# Shaping an antibody Fv around an arginine-bearing loop

An arginine, offering a positive charge and several hydrogen-bond donors from a loop rich in small residues, marks this site on a polymerase beta nucleotidyltransferase domain-containing protein from Nitrospiraceae. All structures and binding effects described here were computed, and experiments might show something different.

Target sequence: MGIARMQTNQVVGQNVLSLVEQKVRELARTILASESYVKIFVFGSQATGRSVTRSDIDLGIDVGHPIAPEDLAAIREALDGLPILQRVDVVDFSSVDETFKAVALQKIKNVYERQAA

Starting Fv: VH: EVQLVESGGGLVQPGGSLRLSCAASGFTFSLNLMNWVRQAPGKGLEWVGEIGGKYGGGTTHYAESVKGRFTISRDDSKNSLYLQMNSLKTEDTAVYYCARLIPFPIPNESEDAIKSPWGQGTTVTVSS VL: DIVMTQTPLSLSVTPGQPASISCKSSQSLLDYLGDLNLNWVLQKPGQSPQRLIYEASNRDSGVPDRFSGSGSGTDFTLKISRVEAEDVGVYYCMQALEGYTFGQGTKLEIK

Predicted structure:
């Protein structure tokens, strides 16, 4: 456990990230309950051609195949409903090219993982 | 093998407009965040702005000194980056570079791609 | 915009002697992944700028170990333990947290 050097806005960011992570675990057990493989992580947007901002959170989801559009929409709606100011951008990692994956996966924080035995 | 070539610079009067272009080759242009950086005569580097790639939704950010006057755009089908400069001021006089600024090493890219070569620049002179 | 302030703006150094450059940001460069978004970049005469240090303290491939970076939050330092003739040029710190901002630059010359 590393304690990052903190300032006021970083402390707020840690609280926000914890709320997102808690919701993500709930969604993995509900909307994605039927998926035998689930990997959900936060990643750095600078590496993927996006600007990193302290107010935006990039969330990657990989279920081994493209997520059904209605499920992806439900996940986005649930995250938009969180009592936070930040946007949570959800990316289906089965729907992006390999170059994007290689860059994005360099800097991640795993949130949830489920694998069939 | 990565190449960035700027063009469109010239002499323009204060209040005028100018459009710069940058032709890119040797990397997957559409996936990369692209930047404009300028350097006034005898001065340091100044970041002008950026435009996100395919997964960045084309989102733009600008330095405060140019916000509202400059617009960055891209055409991924032509591997081209553009800077539209309006309401030009004498302090906009500079060499303008297009650049792929990569803030940390990316595994499995060539050394040239990792070190993010800049273009040669195109000169904009704003004077009456 | 995040403002980056470098000191000194120029250095004249006898070969073999150390050099130190300071960079201060107007706000923390720490991101939500715990990384410091500070680069050191060198523009040698007649060349394009090249990254030397990323994430405040990590040397890029091929950068001599006489270069070292340190810092936290808002205060950053680049040190050259023994300056060589090939080190001449202008050194910039650059934040990469929200857009990019360069410091004013520090011109390093050999006496």
């Amino acid at each position: 456990m590393g304690i990052a050097r903190m300032q006021t806005n970083q402390v707020v960011g840690q609280n926000v990230l914890s709320l997102v992570e808690q919701k993500v675990r709930e969604l993995a057990r509900t909307i994605l309950a039927s998926e035998s493989y689930v990997k959900i992580f936060v990643f750095g947007s600078q590496a993927t051609g996006r600007s990193v901002t302290r107010s935006d959170i990039d969330l990657g989801i990989d279920v081994g195949h493209p997520i059904a559009p209605e499920d992806l929409a439900a996940i986005r709606e649930a995250l938009d409903g969180l009592p936070i100011l930040q946007r949570v951008d959800v990316v289906d990692f089965s729907s992006v090219d390999e170059t994007f994956k290689a860059v994005a996966l360099q800097k991640i924080k795993n949130v949830y993982e489920r694998q069939a035995a | 093998e990565v190449q960035l070539v700027e063009s469109g610079g010239g002499l323009v009067q204060p209040g005028g407009s100018l459009r710069l272009s940058c032709a890119a080759s040797g990397f997957t242009f559409s996936l990369n965040l692209m930047n404009w950086v300028r350097q006034a005569p005898g001065k340091g580097l100044e970041w002008v702005g950026e435009i996100g790639g395919k997964y960045g939704g084309g989102t733009t950010h600008y330095a405060e000194s140019v916000k509202g006057r400059f617009t960055i755009s891209r055409d991924d089908s032509k591997n081209s980056l553009y800077l539209q400069m309006n309401s030009l001021k004498t302090e906009d006089t500079a060499v303008y570079y297009c650049a792929r600024l990569i803030p940390f090493p990316i595994p499995n890219e060539s050394e040239d791609a990792i070190k993010s070569p800049w273009g040669q620049g195109t000169t904009v002179t704003v004077s009456s | 915009d995040i403002v980056m302030t470098q000191t000194p703006l120029s250095l004249s150094v006898t070969p073999g002697q150390p050099a130190s450059i300071s960079c201060k940001s107007s706000q923390s460069l720490l991101d939500y992944l715990g990384d410091l978004n500070l680069n050191w970049v060198l523009q040698k005469p007649g060349q394009s700028p090249q990254r030397l240090i990323y994430e405040a303290s990590n040397r890029d491939s091929g950068v001599p170990d006489r270069f070292s970076g340190s810092g936290s939050g808002t205060d950053f330092t680049l040190k050259i333990s023994r300056v060589e003739a090939e080190d001449v040029g202008v050194y910039y710190c650059m934040q990469a947290l929200e857009g990019y901002t360069f410091g004013q630059g520090t011109k390093l010359e050999i006496k």

Numbering is sequential along each chain, which makes that arginine target R54. Binder residues are labelled VH or VL. Each variant was made from, and compared with, the best design so far, called the baseline.

## CDR-H2 and the VL loops

With VH G53S+Y55F and VL G34D together, the Fv was predicted to bind worse. Neither the start nor this variant had a reliable placement on the target, so contacts could not explain the result or single out a replacement.

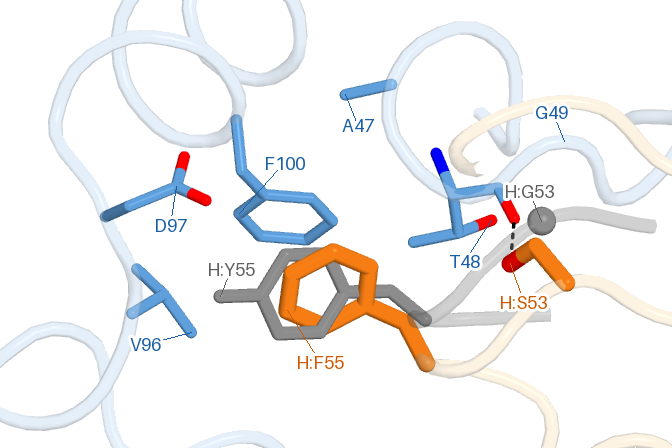
VH G53S+Y55F near target T48, G49, D97 and F100, with old side chains in gray, new ones in orange and target residues in blue. Here and below, any dashes link polar atoms that lie close in one sampled model; the text follows the consensus of the predictions, so the two can differ.

VH Y55L combined with VL L30E+E98G was inferior by the score. It removed an aromatic ring, added an acid to CDR-L1 and took one from CDR-L3, and the binding mode stayed uncertain.

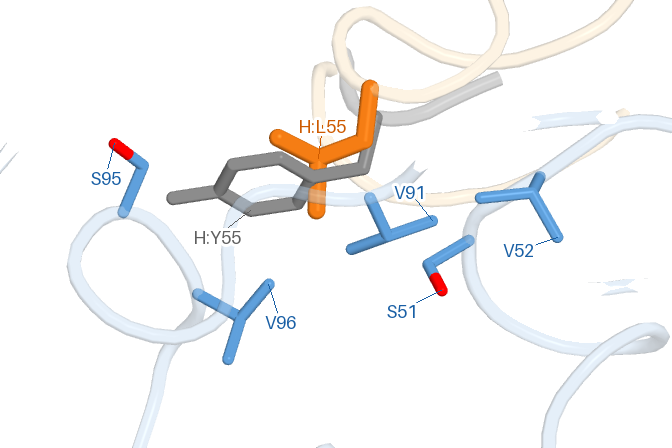
VH Y55L near target S51, V52 and V96, with the old binder laid onto the new pose.

The modelled interface deteriorated with VL Y32F+L33Q+E98D. A hydroxyl was lost, a hydrophobic side chain became polar and an acid was shortened, but no dependable structure showed which mattered.

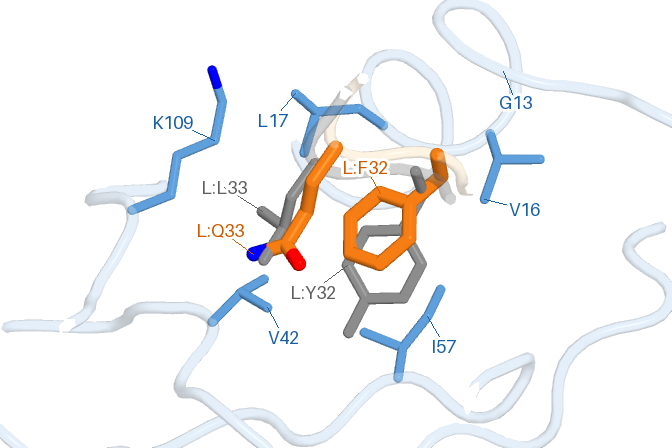
VL Y32F+L33Q near target V16, L17, V42 and I57, with the old binder superimposed on the new pose.

VL D31E alone was predicted to be damaging. It kept the charge and added one methylene, which suggests that side-chain length mattered, although the pose remained unresolved.

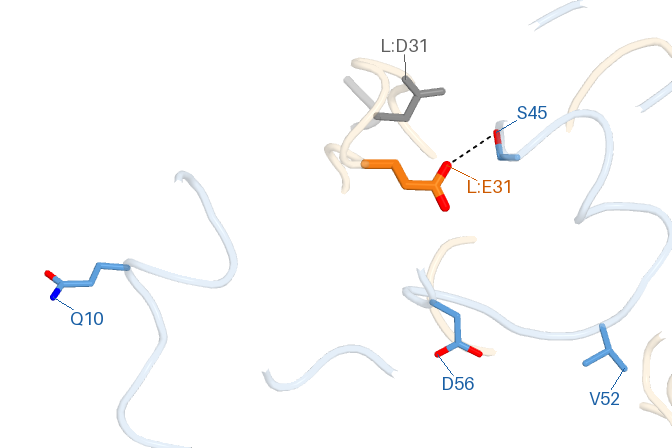
VL D31E with target Q10, S45, V52 and D56.

## CDR-H1, CDR-H2 and the tip of CDR-L1

VH L33I was predicted to be tolerated, with no real gain, and the start remained the baseline. Moving the branch point of this CDR-H1 side chain preserved its size and hydrophobicity and did not settle the pose.

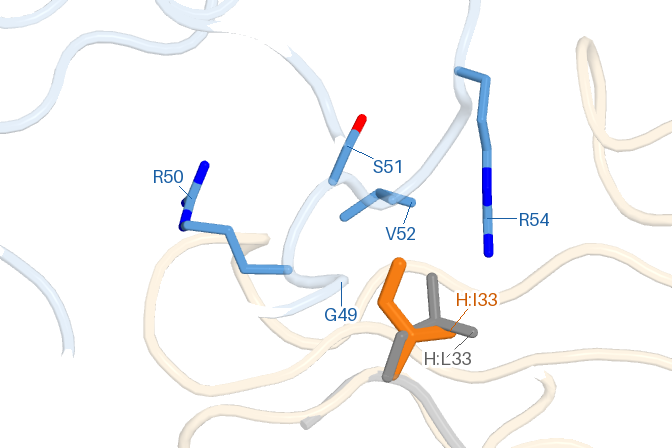
VH L33I near target G49, R50 and S51, with the old binder overlaid on the new pose.

VL Y32V left the modelled interaction about as strong as before and was not kept. The tyrosine had had no trustworthy placement, while the smaller valine only grazed target L17 and V42, perhaps too lightly to help.

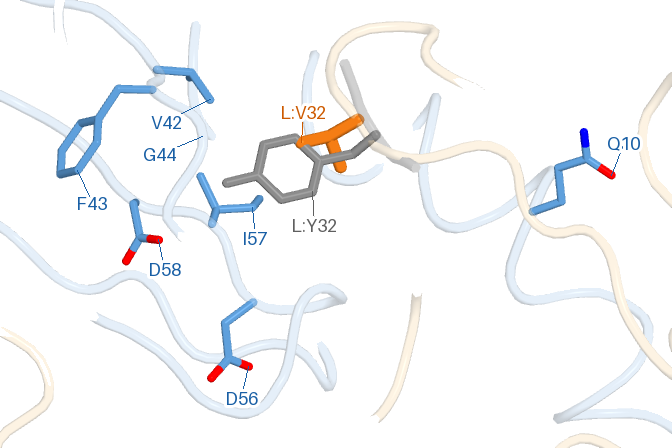
VL Y32V with target V42, F43, D56 and I57.

The modelled interaction got weaker with VH L33W. Since isoleucine had been tolerated, the bulky indole may have been too large, but there was no reliable pose in which to check.

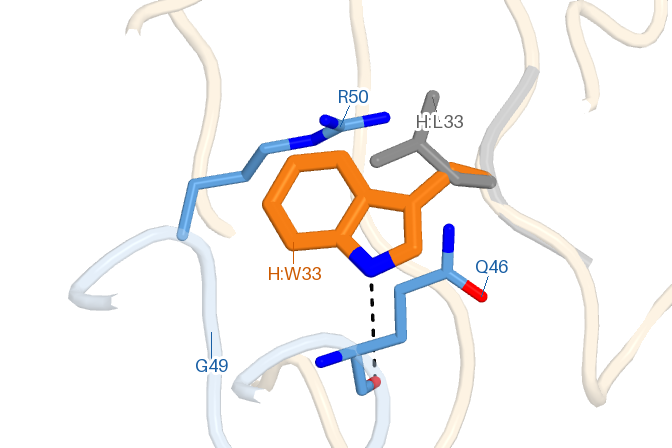
VH L33W near target Q46, G49 and R50, with the old binder laid onto the new pose.

VH Y55R was predicted to bind worse. A flexible cation took the place of an aromatic ring in CDR-H2, and the contacts were too uncertain to explain the loss.

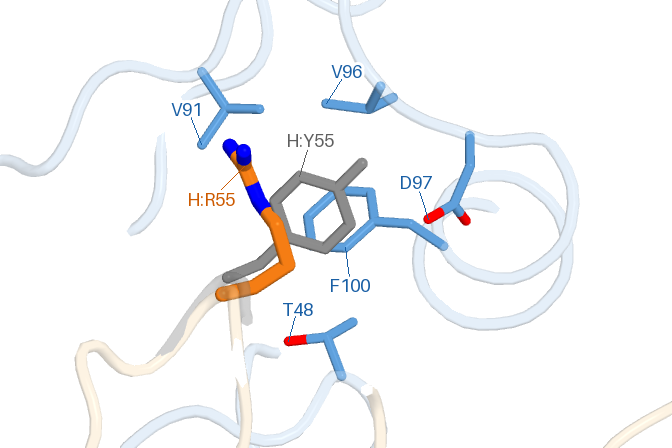
VH Y55R with target T48, V96, D97 and F100.

VL L33E was inferior by the score. Placement was again unclear, though a carboxylate is generally costly to bury where a leucine would fit.

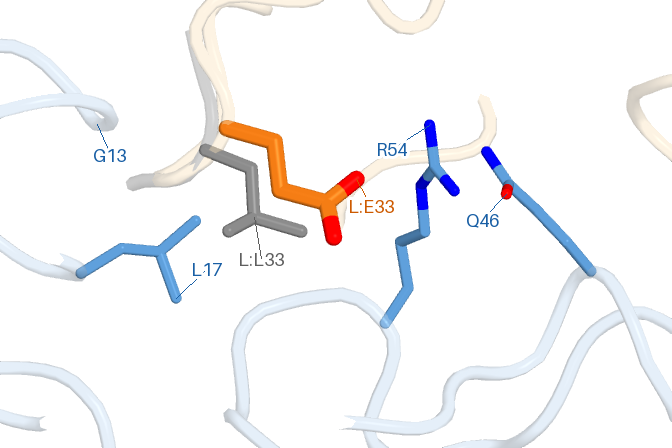
VL L33E near target G13, L17, Q46 and R54, with the old binder superimposed on the new pose.

Combining VH L33T with VL Y32V+L33E made the modelled interface deteriorate. No credible pose emerged. The result was consistent with that of VL L33E alone, but the threonine's effect could not be separated.

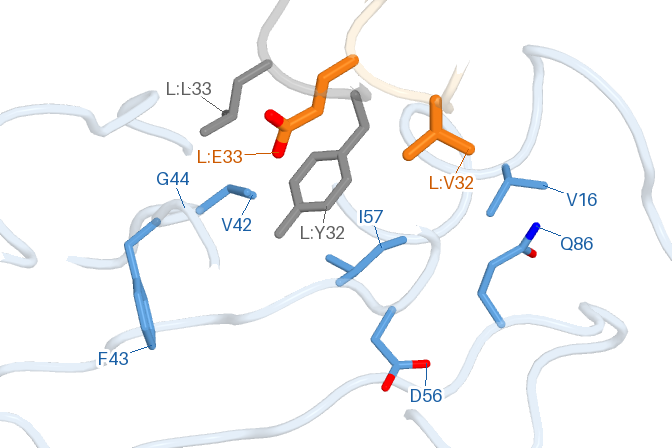
VL Y32V+L33E with target V16, V42, F43 and I57.

VH L33D was about level by the score, so the start was still the baseline. Unlike the leucine, the aspartate could be located, and it hydrogen-bonded to the backbone of target R50 and S51. The cost of stripping water from its charge may have offset those bonds.

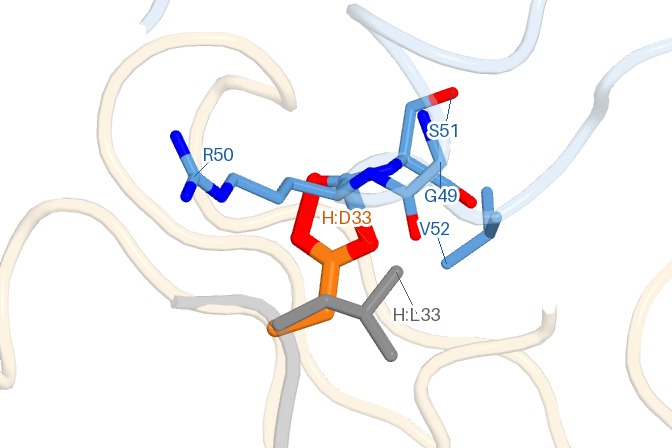
VH L33D near target G49, R50, S51 and V52, with the old binder overlaid on the new pose.

With VL G34D alone, the modelled interface improved, and this variant became the baseline. Where the glycine had had no defined position on the target, the aspartate formed a salt bridge with target K109. That charge pair may have anchored CDR-L1, and losing a glycine may also have stiffened the loop. The same replacement had been part of the first variant, which points to VH G53S+Y55F as the liability there, without distinguishing between the two.

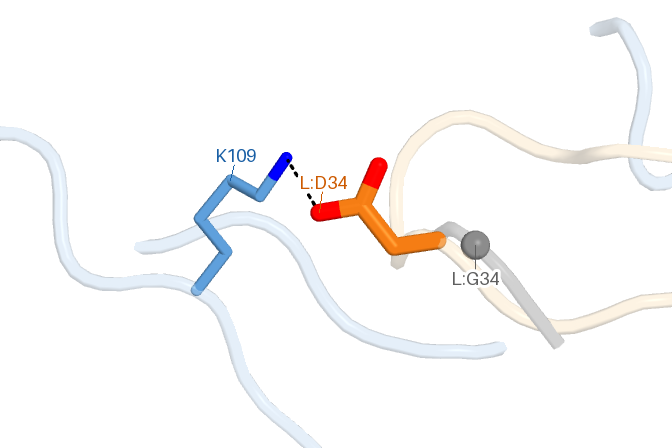
VL G34D with target K109.

## CDR-H3

VH F104I was predicted to be advantageous and was carried forward alongside VL G34D. The phenylalanine had rested against target A47, whereas the isoleucine reached both A47 and the helical V103. A compact, branched side chain plausibly fitted these small hydrophobic residues better than a flat ring.

Other contacts shifted too. VH P107 moved from target Q106 to A102, VH P103 left target Q46, and VL E55 lost its salt bridge with target K107. The predicted gain therefore came with a wider rearrangement, in which some contacts were given up.

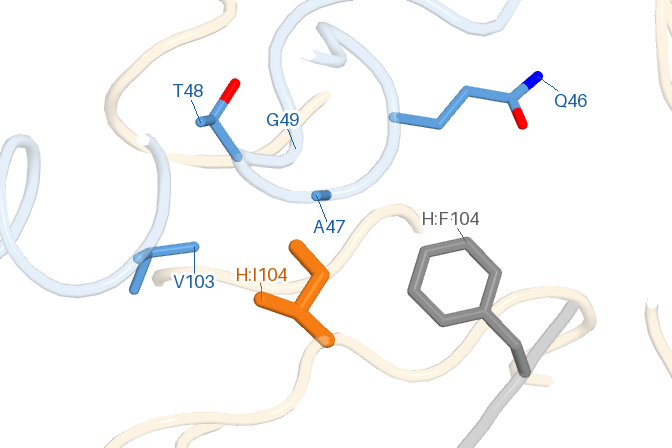
VH F104I near target A47, G49 and V103, with the old binder laid onto the new pose.

## Along the target's arginine loop

VH L33E+I114Y together with VL N37D was predicted to bind better, and all three replacements entered the baseline. VL N37 had only brushed target Q46, but the aspartate lay against target R54 and formed a salt bridge with it. VH L33 had packed against target G49, while the glutamate made just glancing contact with G49, R50 and S51. Neither residue at VH 114 touched the target consistently. Pairing an acid with the arginine is the likeliest explanation, although no variant isolated it.

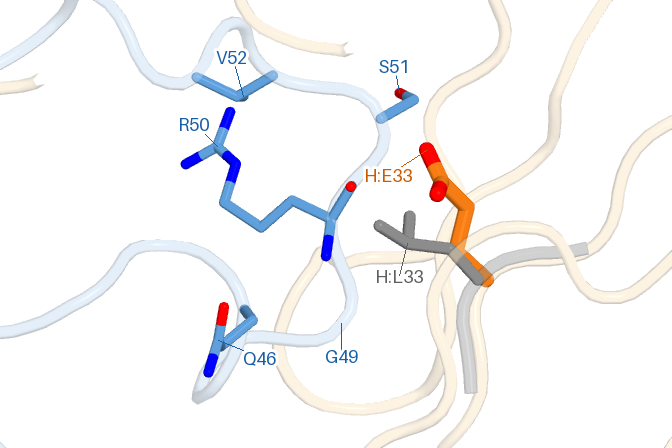
VH L33E with target Q46, G49, R50 and S51.

VL G99H was predicted to be tolerated but no better, and the baseline stood. The glycine had scarcely reached target T53, and the histidine packed against it. VL Y32 also gained a hydrogen bond to target Q86, and VL L97 a backbone-to-backbone bond with target S55. The contacts did not explain why these additions brought no predicted benefit.

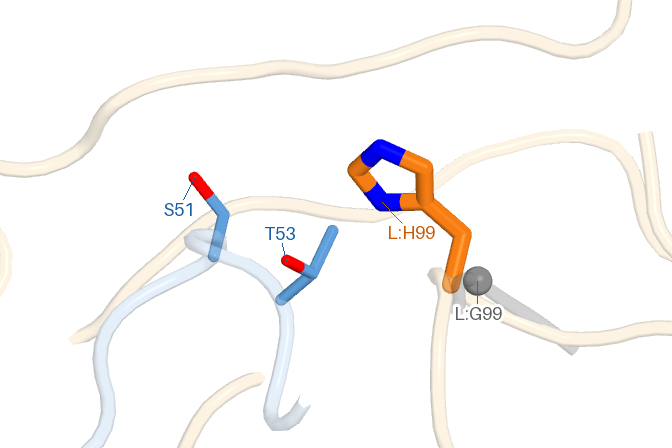
VL G99H with target S51 and T53.

## The whole interface

The best design carried VH L33E+F104I+I114Y and VL G34D+N37D. It was far superior to the start by the score, although its interface was predicted with only moderate confidence.

Final Fv: VH: EVQLVESGGGLVQPGGSLRLSCAASGFTFSLNEMNWVRQAPGKGLEWVGEIGGKYGGGTTHYAESVKGRFTISRDDSKNSLYLQMNSLKTEDTAVYYCARLIPIPIPNESEDAYKSPWGQGTTVTVSS VL: DIVMTQTPLSLSVTPGQPASISCKSSQSLLDYLDDLDLNWVLQKPGQSPQRLIYEASNRDSGVPDRFSGSGSGTDFTLKISRVEAEDVGVYYCMQALEGYTFGQGTKLEIK

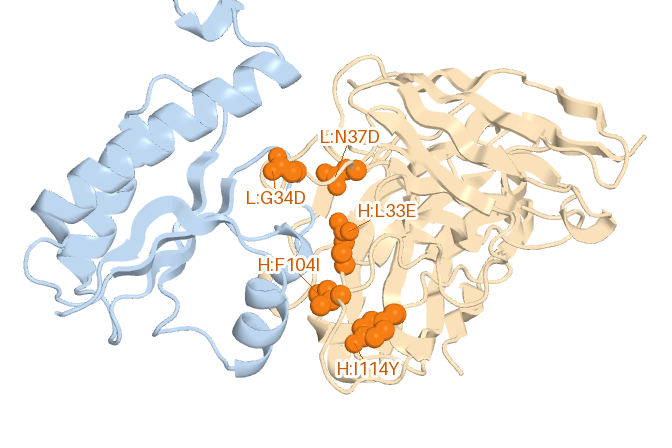
The final complex, with the target in pale blue, the binder in pale orange and side chains that differ from the start as orange spheres.

The predictions favor acidic VL side chains facing the target's basic residues. In the final model, VL D31, D37 and E55 formed salt bridges with target R54, while VL D34 paired with target K109 and VL D35 with target K107. CDR-L3 added a backbone hydrogen bond between VL L97 and target R54.

They also favor hydrophobic side chains sized to their patches. VL Y32 lay against target V16, L17 and I57, although valine had been tolerated there in the starting design. VL L33 met target V42, F43 and I108, and the branched VH I104 ended up against target G49 and V103. VH Y55 combined packing on target T48 and F100 with a hydrogen bond to target D97, which suits a ring bearing a hydroxyl. Nearby, VH G53 and G56 bonded to the backbone of target G49 and T48, and the polar VH T59 and H61 held target S51.

The predictions argue against tryptophan at VH 33, arginine at VH 55, glutamate at VL 33 and a longer acid at VL 31. Overall, they favor short acids where the target offers a positive partner, a compact aliphatic residue at VH 104, and a tyrosine kept at VH 55.